The target is the MutS-like N-terminal domain of a protein from a Phycisphaerales bacterium, named for its resemblance to the DNA mismatch repair protein MutS. The site consists largely of loops, bordered by strands and helices, and mixes nonpolar side chains with charged ones.

Target sequence: MSNQVESVVDRLEALKREQGGAVLLFRLGDFYESFGTDALVVSQVCHVGRCSRPRVGWLAGIPYHRLDESVRRLQQAGYRVAVCQQETNEAGERVERWKSY

Starting minibinder, 94 residues: HSEEERERFEREMDAIEEILDALEELFDSADDDDPNAYESLEAMWAAIFAMHMVLVEAADEGFSHDARFRRVRRRVFELSDSLYDRLEEVARRQ

In silico complex, binder last:
Amino acid sequence: MSNQVESVVDRLEALKREQGGAVLLFRLGDFYESFGTDALVVSQVCHVGRCSRPRVGWLAGIPYHRLDESVRRLQQAGYRVAVCQQETNEAGERVERWKSY
Amino acid sequence: HSEEERERFEREMDAIEEILDALEELFDSADDDDPNAYESLEAMWAAIFAMHMVLVEAADEGFSHDARFRRVRRRVFELSDSLYDRLEEVARRQ
């Protein structure tokens, strides 16, 4: 019987379902990152390059100052976008916050 | 940070700066009228994302407030932002 931990791919698919099938962007440092098939869409629509990483698959990132422009392009191409970034809640704890566009 | 952690961090920043120097030269020498310009410039993203991930890991290891870290991160970001604009311009011409 397998004791494997849920894969990154399985987690990403669950998050996409929670966000209604939206293209997911994750704030990581100075970039909003996309993964898997979202990375292919972001690369094609927003004119950023992509690369492949072991265990993660495709990766593409948008410089953080370009978020509004990139979201508009994705929306014009027919995609909904959901953005995840860390914030500090009222209790001083780091939590992930989602914003739908 | 231990001496070993500091030495590793410094080697990583050295490596990133060498890559940045090479990428900036490539960026500055690229010819927008070359029919392969878009593909050549787009290929820089792989190196940019690799450097970005090293910086993310260094921040997770507690180097986020280091002065060199912040300078190197700024260089990587500025190159990426310039590349974004350049690729849009090249795509418009072709």

Both the structures and the outcomes here are computed, and nothing has been measured. Each mutant is built on and compared with the baseline, the best design so far. Swapped residues belong to the binder, and the residues they touch belong to the target.

What happens with threonine in place of His52 and methionine in place of Tyr84? His52, on the binder's second helix, touches Phe31 and hydrogen-bonds to Glu33 and the Leu28 backbone. Tyr84, on the third, lies against Val48, Pro63 and Arg66 and hydrogen-bonds to Ser70. The mutant is predicted to bind worse and is dropped. It has no reliable bound structure, so the contacts cannot explain why.

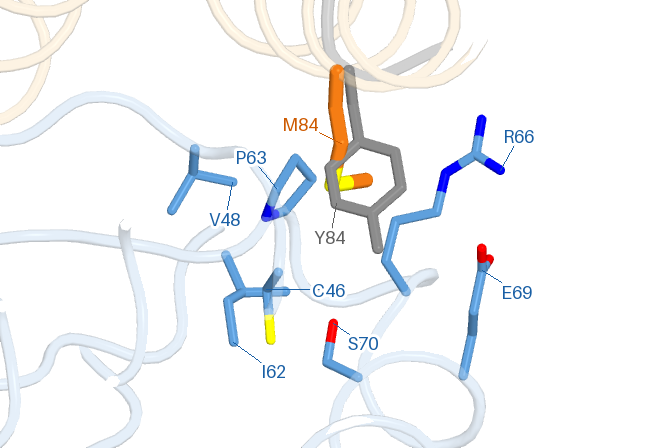
Methionine (orange) in place of Tyr84 (gray), overlaid on the baseline pose, with target Val48, Pro63 and Arg66 (blue). Each close-up shows one of several predicted models, with close polar atoms joined by dashes; the description keeps to bonds found in a majority of the models.

How about asparagine in place of Phe49, and glutamate in place of both Phe77 and Asp81? Phe49 covers Cys51, Ala60 and Gly61, Phe77 meets Asp30 and the Pro63 to His65 loop, and Asp81 forms a salt bridge with Arg66. The predicted effect is negative, so the baseline stays. The mutant's placement is uncertain, though an acid at position 77 might repel the target's Asp30.

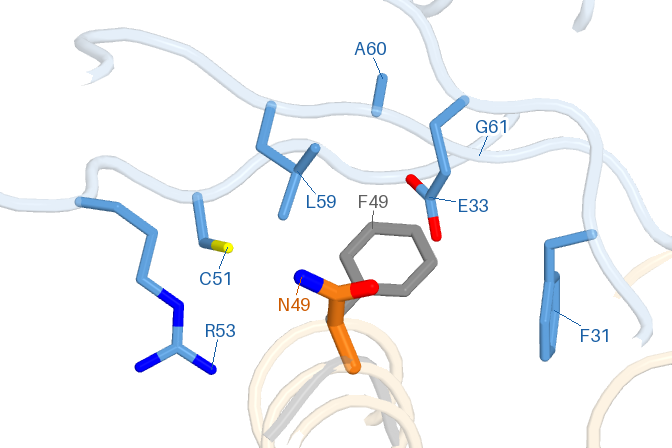
Asparagine in place of Phe49, overlaid on the baseline pose, with target Cys51, Ala60 and Gly61.

What comes of methionine in place of Phe49, threonine in place of Arg73 and arginine in place of Phe77? These swaps remove the same two rings, along with a salt bridge from binder Arg73 to Asp30. They are predicted to weaken binding and are discarded. No dependable pose emerges, and no single swap can be blamed.

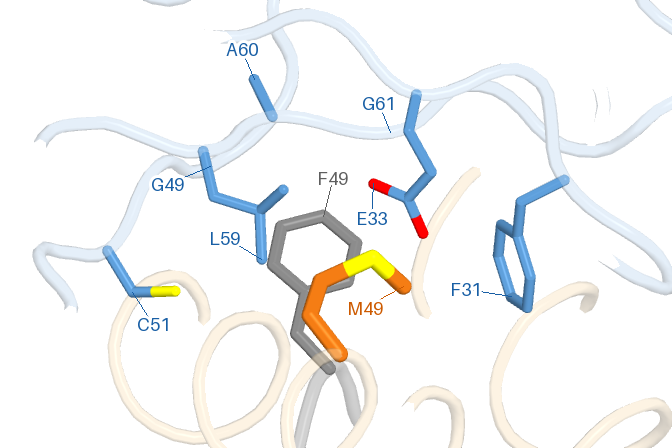
Methionine in place of Phe49, with target Phe31, Cys51 and Gly61.

What do glutamine in place of Glu42 and leucine in place of Met53 do? On the second helix, Glu42 rests on Gly49 and Met53 grazes Arg53. The modelled interaction gets much stronger, making this the baseline. Gln42 hydrogen-bonds to the His47 backbone, while Leu53 makes only glancing contacts. Binder Tyr38 also gains His47, and binder Trp45 gains Phe31. An amide can donate a hydrogen bond where a carboxylate cannot, which may help, but neither swap is tested alone.

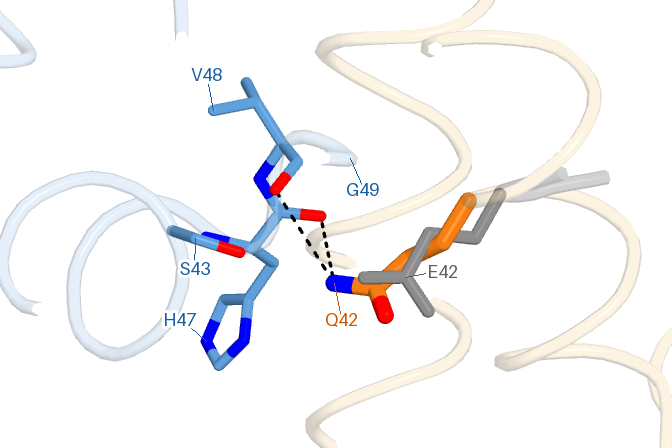
Glutamine in place of Glu42, with target His47, Val48 and Gly49.

What follows from tryptophan in place of Gln42, glutamate in place of His52 and lysine in place of Arg73? Gln42 bonds to the His47 backbone, His52 to Leu28 and Glu33, and Arg73 pairs with Asp30. This mutant is predicted to bind far worse and is set aside. It cannot be placed reliably, but repulsion between the new glutamate and the target's Glu33 is one possible cause.

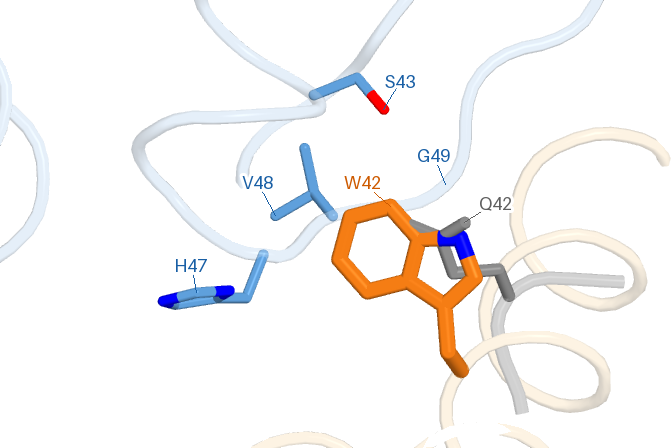
Tryptophan in place of Gln42, with target Ser43, His47 and Gly49.

And serine in place of Phe49, with alanine in place of Glu88? In this baseline Phe49 touches Phe31, Glu33, Cys51, Leu59 and Gly61, and Glu88 forms a salt bridge with the target's Arg73. Predicted binding is about the same, and the baseline stands. Both small side chains hardly reach the target, while binder Leu53 settles against Arg53. Neither the ring nor that salt bridge seems essential.

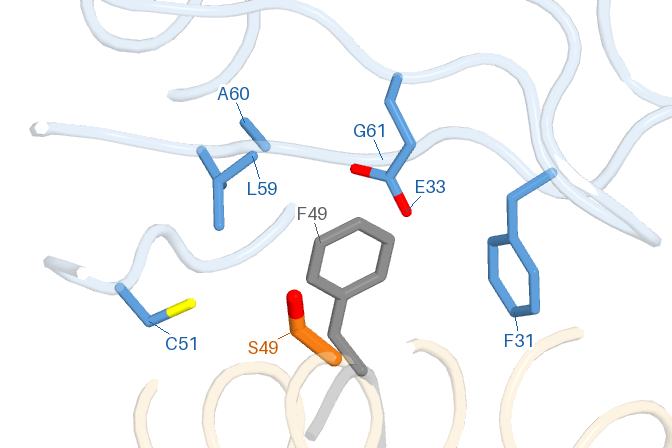
Serine in place of Phe49, with target Phe31, Cys51 and Leu59.

What is the effect of glutamate in place of Asp81 and glutamine in place of Glu88? On the third helix, Asp81 bonds to His65 and Arg66, and Glu88 pairs with the target's Arg73. The swaps are predicted to improve binding and carry forward. Glu81 keeps His65 but loses Arg66. Gln88 hydrogen-bonds to Arg73 and the backbones of Cys46 and His47, suggesting that this spot suits an amide, which can both donate and accept.

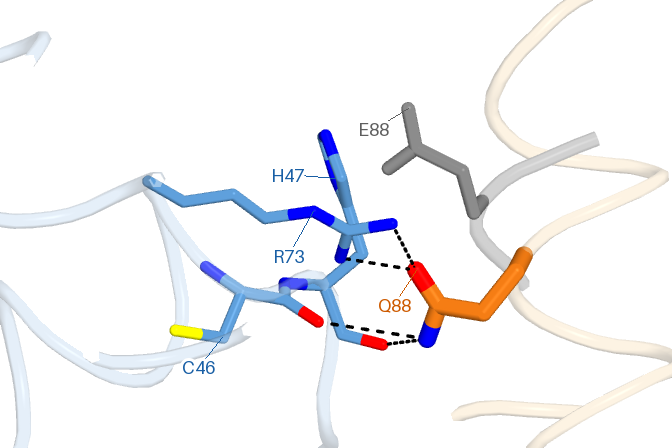
Glutamine in place of Glu88, with target Cys46, His47 and Arg73.

How does the binder fare with threonine in place of Val54, valine in place of Glu81 and tryptophan in place of Tyr84? Val54 has no lasting contact, Glu81 hydrogen-bonds to His65, and Tyr84 touches Val48, Pro63, Arg66 and Glu69. The predicted effect is positive, and all three swaps join the baseline. Thr54 stays off the target, Val81 leans on His65, and Trp84 additionally reaches Cys46 and Ile62. The larger ring may fill this partly nonpolar patch better, though its share is not isolated.

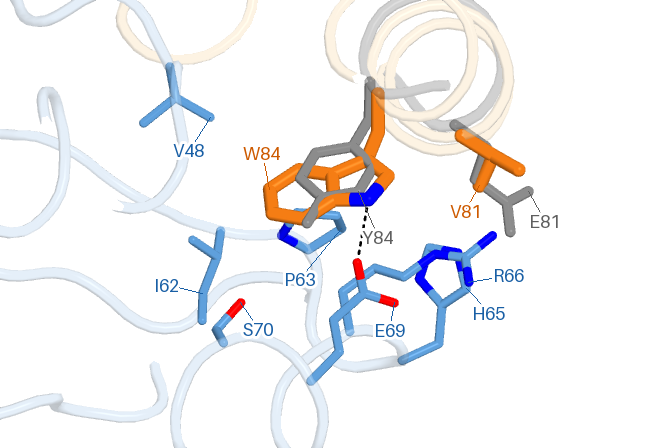
Tryptophan in place of Tyr84 and valine in place of Glu81, with target Val48, Ile62, Pro63 and His65.

What about asparagine in place of Ala50 and aspartate in place of Glu57? Ala50 brushes Cys51 and Arg53, and Glu57 has no consistent partner. Predicted binding is essentially unchanged, and neither swap is kept. Asn50 rests on Cys51 while binder Leu87 loses His47 and Val48, changes that may offset each other.

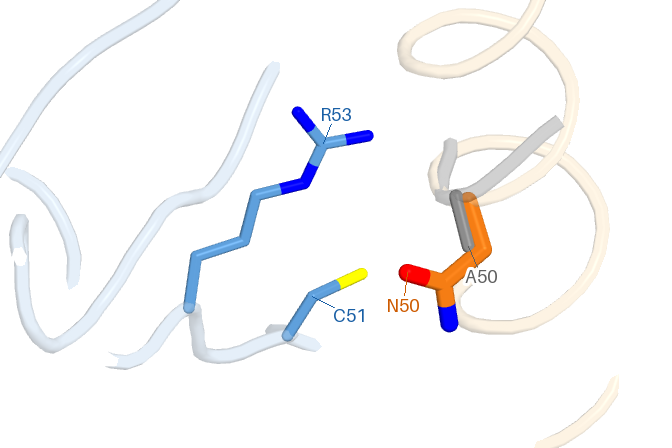
Asparagine in place of Ala50, with target Cys51 and Arg53.

What happens with phenylalanine in place of both Ile48 and Leu53? Ile48 only skims Phe31, and Leu53 sits against Leu59. The modelled interaction gets much weaker, so the baseline holds. Phe48 finds no steady partner, whereas Phe53 reaches Met1, Val5, Arg53 and Leu59. Binder Trp45 loses Phe31, and binder Gln42 trades its packing for a hydrogen bond to the Gly49 backbone. The added bulk may shift the second helix.

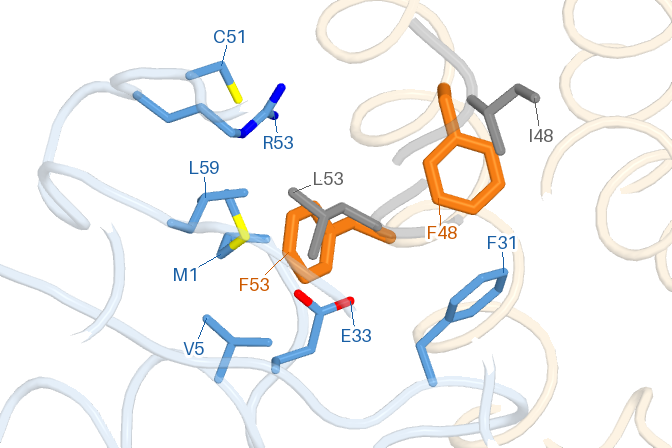
Phenylalanine in place of Ile48 and Leu53, with target Met1, Val5, Phe31, Arg53 and Leu59.

What do phenylalanine in place of His52 and arginine in place of Asp85 bring? His52 hydrogen-bonds to Leu28 and Glu33, and Asp85 forms a salt bridge with Arg66. The pair is predicted to impair binding severely and is dropped. No trustworthy pose results, but phenylalanine cannot make those hydrogen bonds and arginine could repel Arg66, so either may contribute.

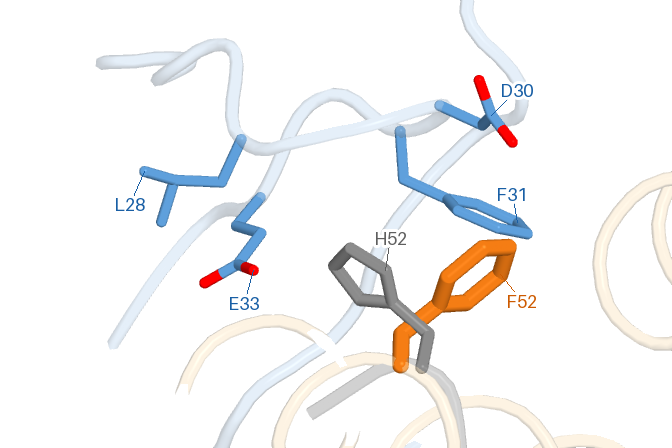
Phenylalanine in place of His52, overlaid on the baseline pose, with target Leu28, Phe31 and Glu33.

How about methionine in place of Phe49 and asparagine in place of His52? Phe49 spreads across the target's strands, and His52 touches Phe31 while bonding to Glu33 and the Leu28 backbone. This mutant is predicted to bind better and becomes the baseline. Met49 covers just Phe31, Ala60 and Gly61, and Asn52 preserves the histidine's contacts. Binder Ile48 and Val76 now meet Phe31, perhaps because slimmer neighbours let them approach.

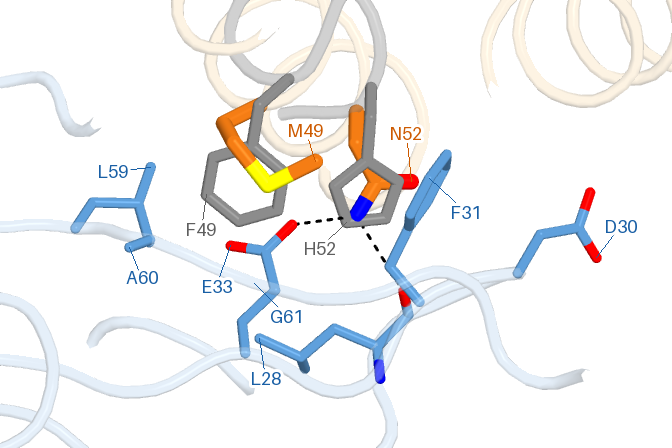
Methionine in place of Phe49 and asparagine in place of His52, with target Leu28, Phe31, Glu33 and Gly61.

What comes of arginine in place of Leu53 and isoleucine in place of Phe77? Leu53 lies against the target's Arg53 and Leu59, and Phe77 against Asp30 and the Pro63 to His65 loop. The swaps are predicted to weaken binding and are not kept. Ile77 retains the ring's partners and adds Phe31. The new arginine pairs with Glu33 but sits near the target's Arg53, and binder Trp45 loses Phe31. Repulsion and disturbed packing may outweigh the salt bridge.

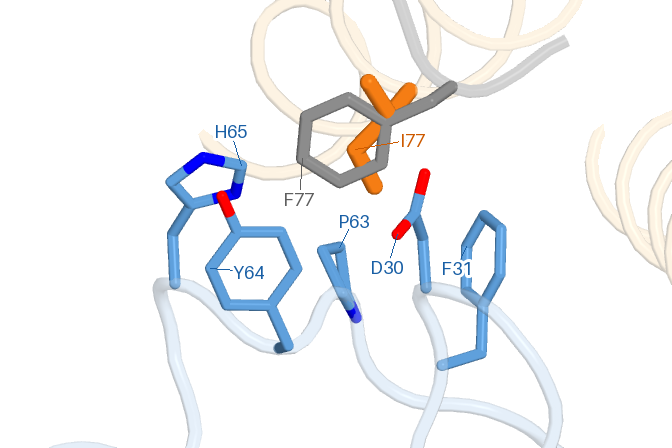
Isoleucine in place of Phe77, with target Asp30, Phe31, Pro63 and Tyr64.

What about glutamate in place of Trp45, tryptophan in place of Val76 and asparagine in place of Gln88? Trp45 nestles among Phe31, Val48, Gly49, Ile62 and Pro63 and hydrogen-bonds to the Gly61 backbone. Val76 touches Phe31, and Gln88 bonds to Cys46 and Arg73. The predicted effect is strongly negative, and the baseline stays. The pose is unresolved, although putting a charge in the tryptophan's nonpolar pocket is plausibly costly.

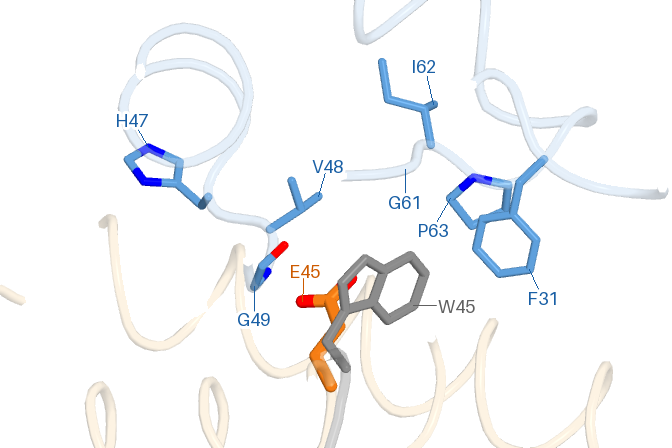
Glutamate in place of Trp45, with target Phe31, Val48, Ile62 and Pro63.

And asparagine in place of Leu53, with methionine in place of Arg73? Leu53 contacts Arg53 and Leu59, while binder Arg73 forms its salt bridge with Asp30. The mutant is predicted to bind much worse and is discarded. Without a reliable structure, lost nonpolar packing and lost charge pairing both remain possible reasons.

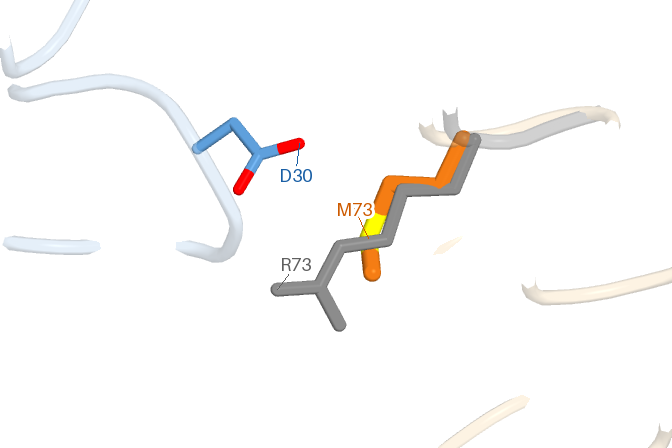
Methionine in place of binder Arg73, overlaid on the baseline pose, with target Asp30.

What follows from valine in place of Trp45 and phenylalanine in place of Glu57? Trp45 fills the pocket by Phe31 and Pro63, and in this baseline Glu57 touches Ser2 and hydrogen-bonds to the Met1 backbone. The modelled interaction gets far weaker, so neither swap stays. Val45 reaches only Gly49, Phe57 has no stable contact, and binder Asp60 loses its hydrogen bond to Ser2. Valine is probably too small for the pocket, though the losses at the target's N-terminus may also matter.

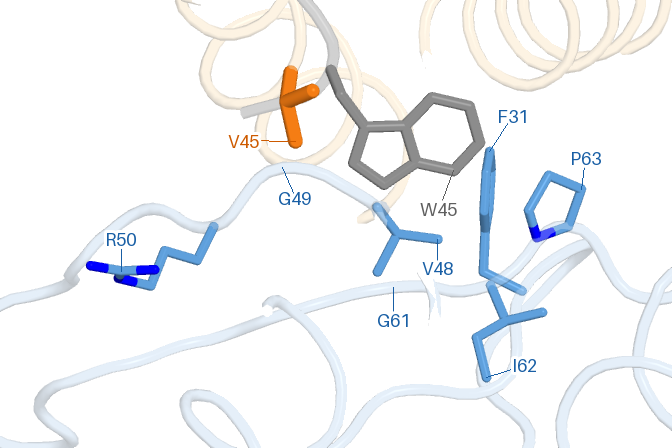
Valine in place of Trp45, with target Phe31, Gly49, Gly61 and Pro63.

What do arginine in place of Ala50 and isoleucine in place of Glu57 do? Ala50 makes a backbone hydrogen bond with Arg53, and Glu57 holds Met1 and Ser2. The predicted effect is about neutral, leaving the baseline as it is. The arginine lies along Cys51 and Arg53, while Ile57 lets go of the target. Either the changes balance or neither position matters much.

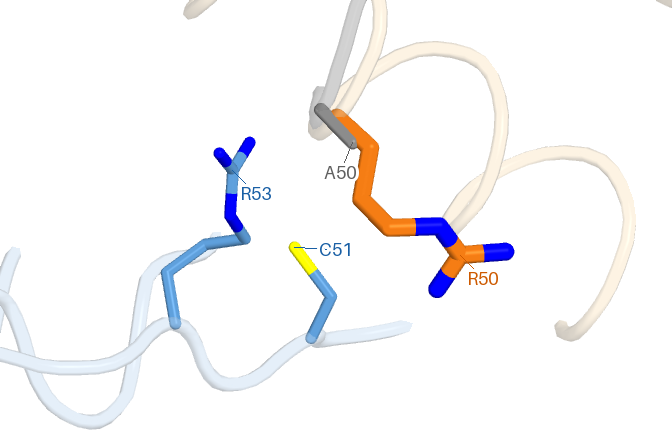
Arginine in place of Ala50, with target Cys51 and Arg53.

The best design overall is the baseline formed with methionine in place of Phe49 and asparagine in place of His52. It also carries Gln42, Leu53, Thr54, Val81, Trp84 and Gln88. It is predicted to bind far better than the start, and its interface is modelled with confidence.

Final sequence: HSEEERERFEREMDAIEEILDALEELFDSADDDDPNAYESLQAMWAAIMAMNLTLVEAADEGFSHDARFRRVRRRVFELSVSLWDRLQEVARRQ

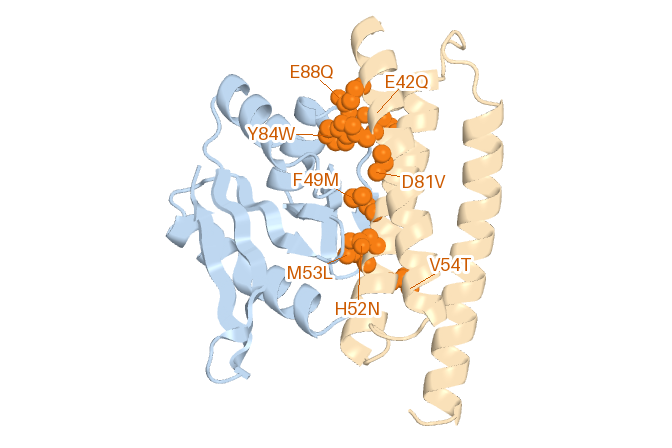
The final complex, with the target pale blue, the binder pale orange and side chains that differ from the start as orange spheres.

What, then, does this target want from a binder? The predictions favor a nonpolar core on the binder's second and third helices, covering the target's Phe31, Val48, Ile62 and Pro63. Large aromatics carry it, with tryptophan at 45 and 84 and phenylalanine at 77, supported by Ile48 and Val76. Leucine suits position 53, while 49 is more tolerant and needs no ring.

Around that core, they favor amides at binder positions 42, 52 and 88, within reach of the target's backbone, with 52 also bonding to Glu33. Binder Arg73 and Asp85 complement the target's Asp30 and Arg66. Binder positions 50 and 57 appear forgiving.

Because the swaps come in groups, the cautions are inferences. The predictions disfavor mutants that shrink or charge position 45, put threonine, glutamate or phenylalanine at 52, make 53 aromatic or polar, place a charge at 77, or replace the binder's Arg73 or Asp85.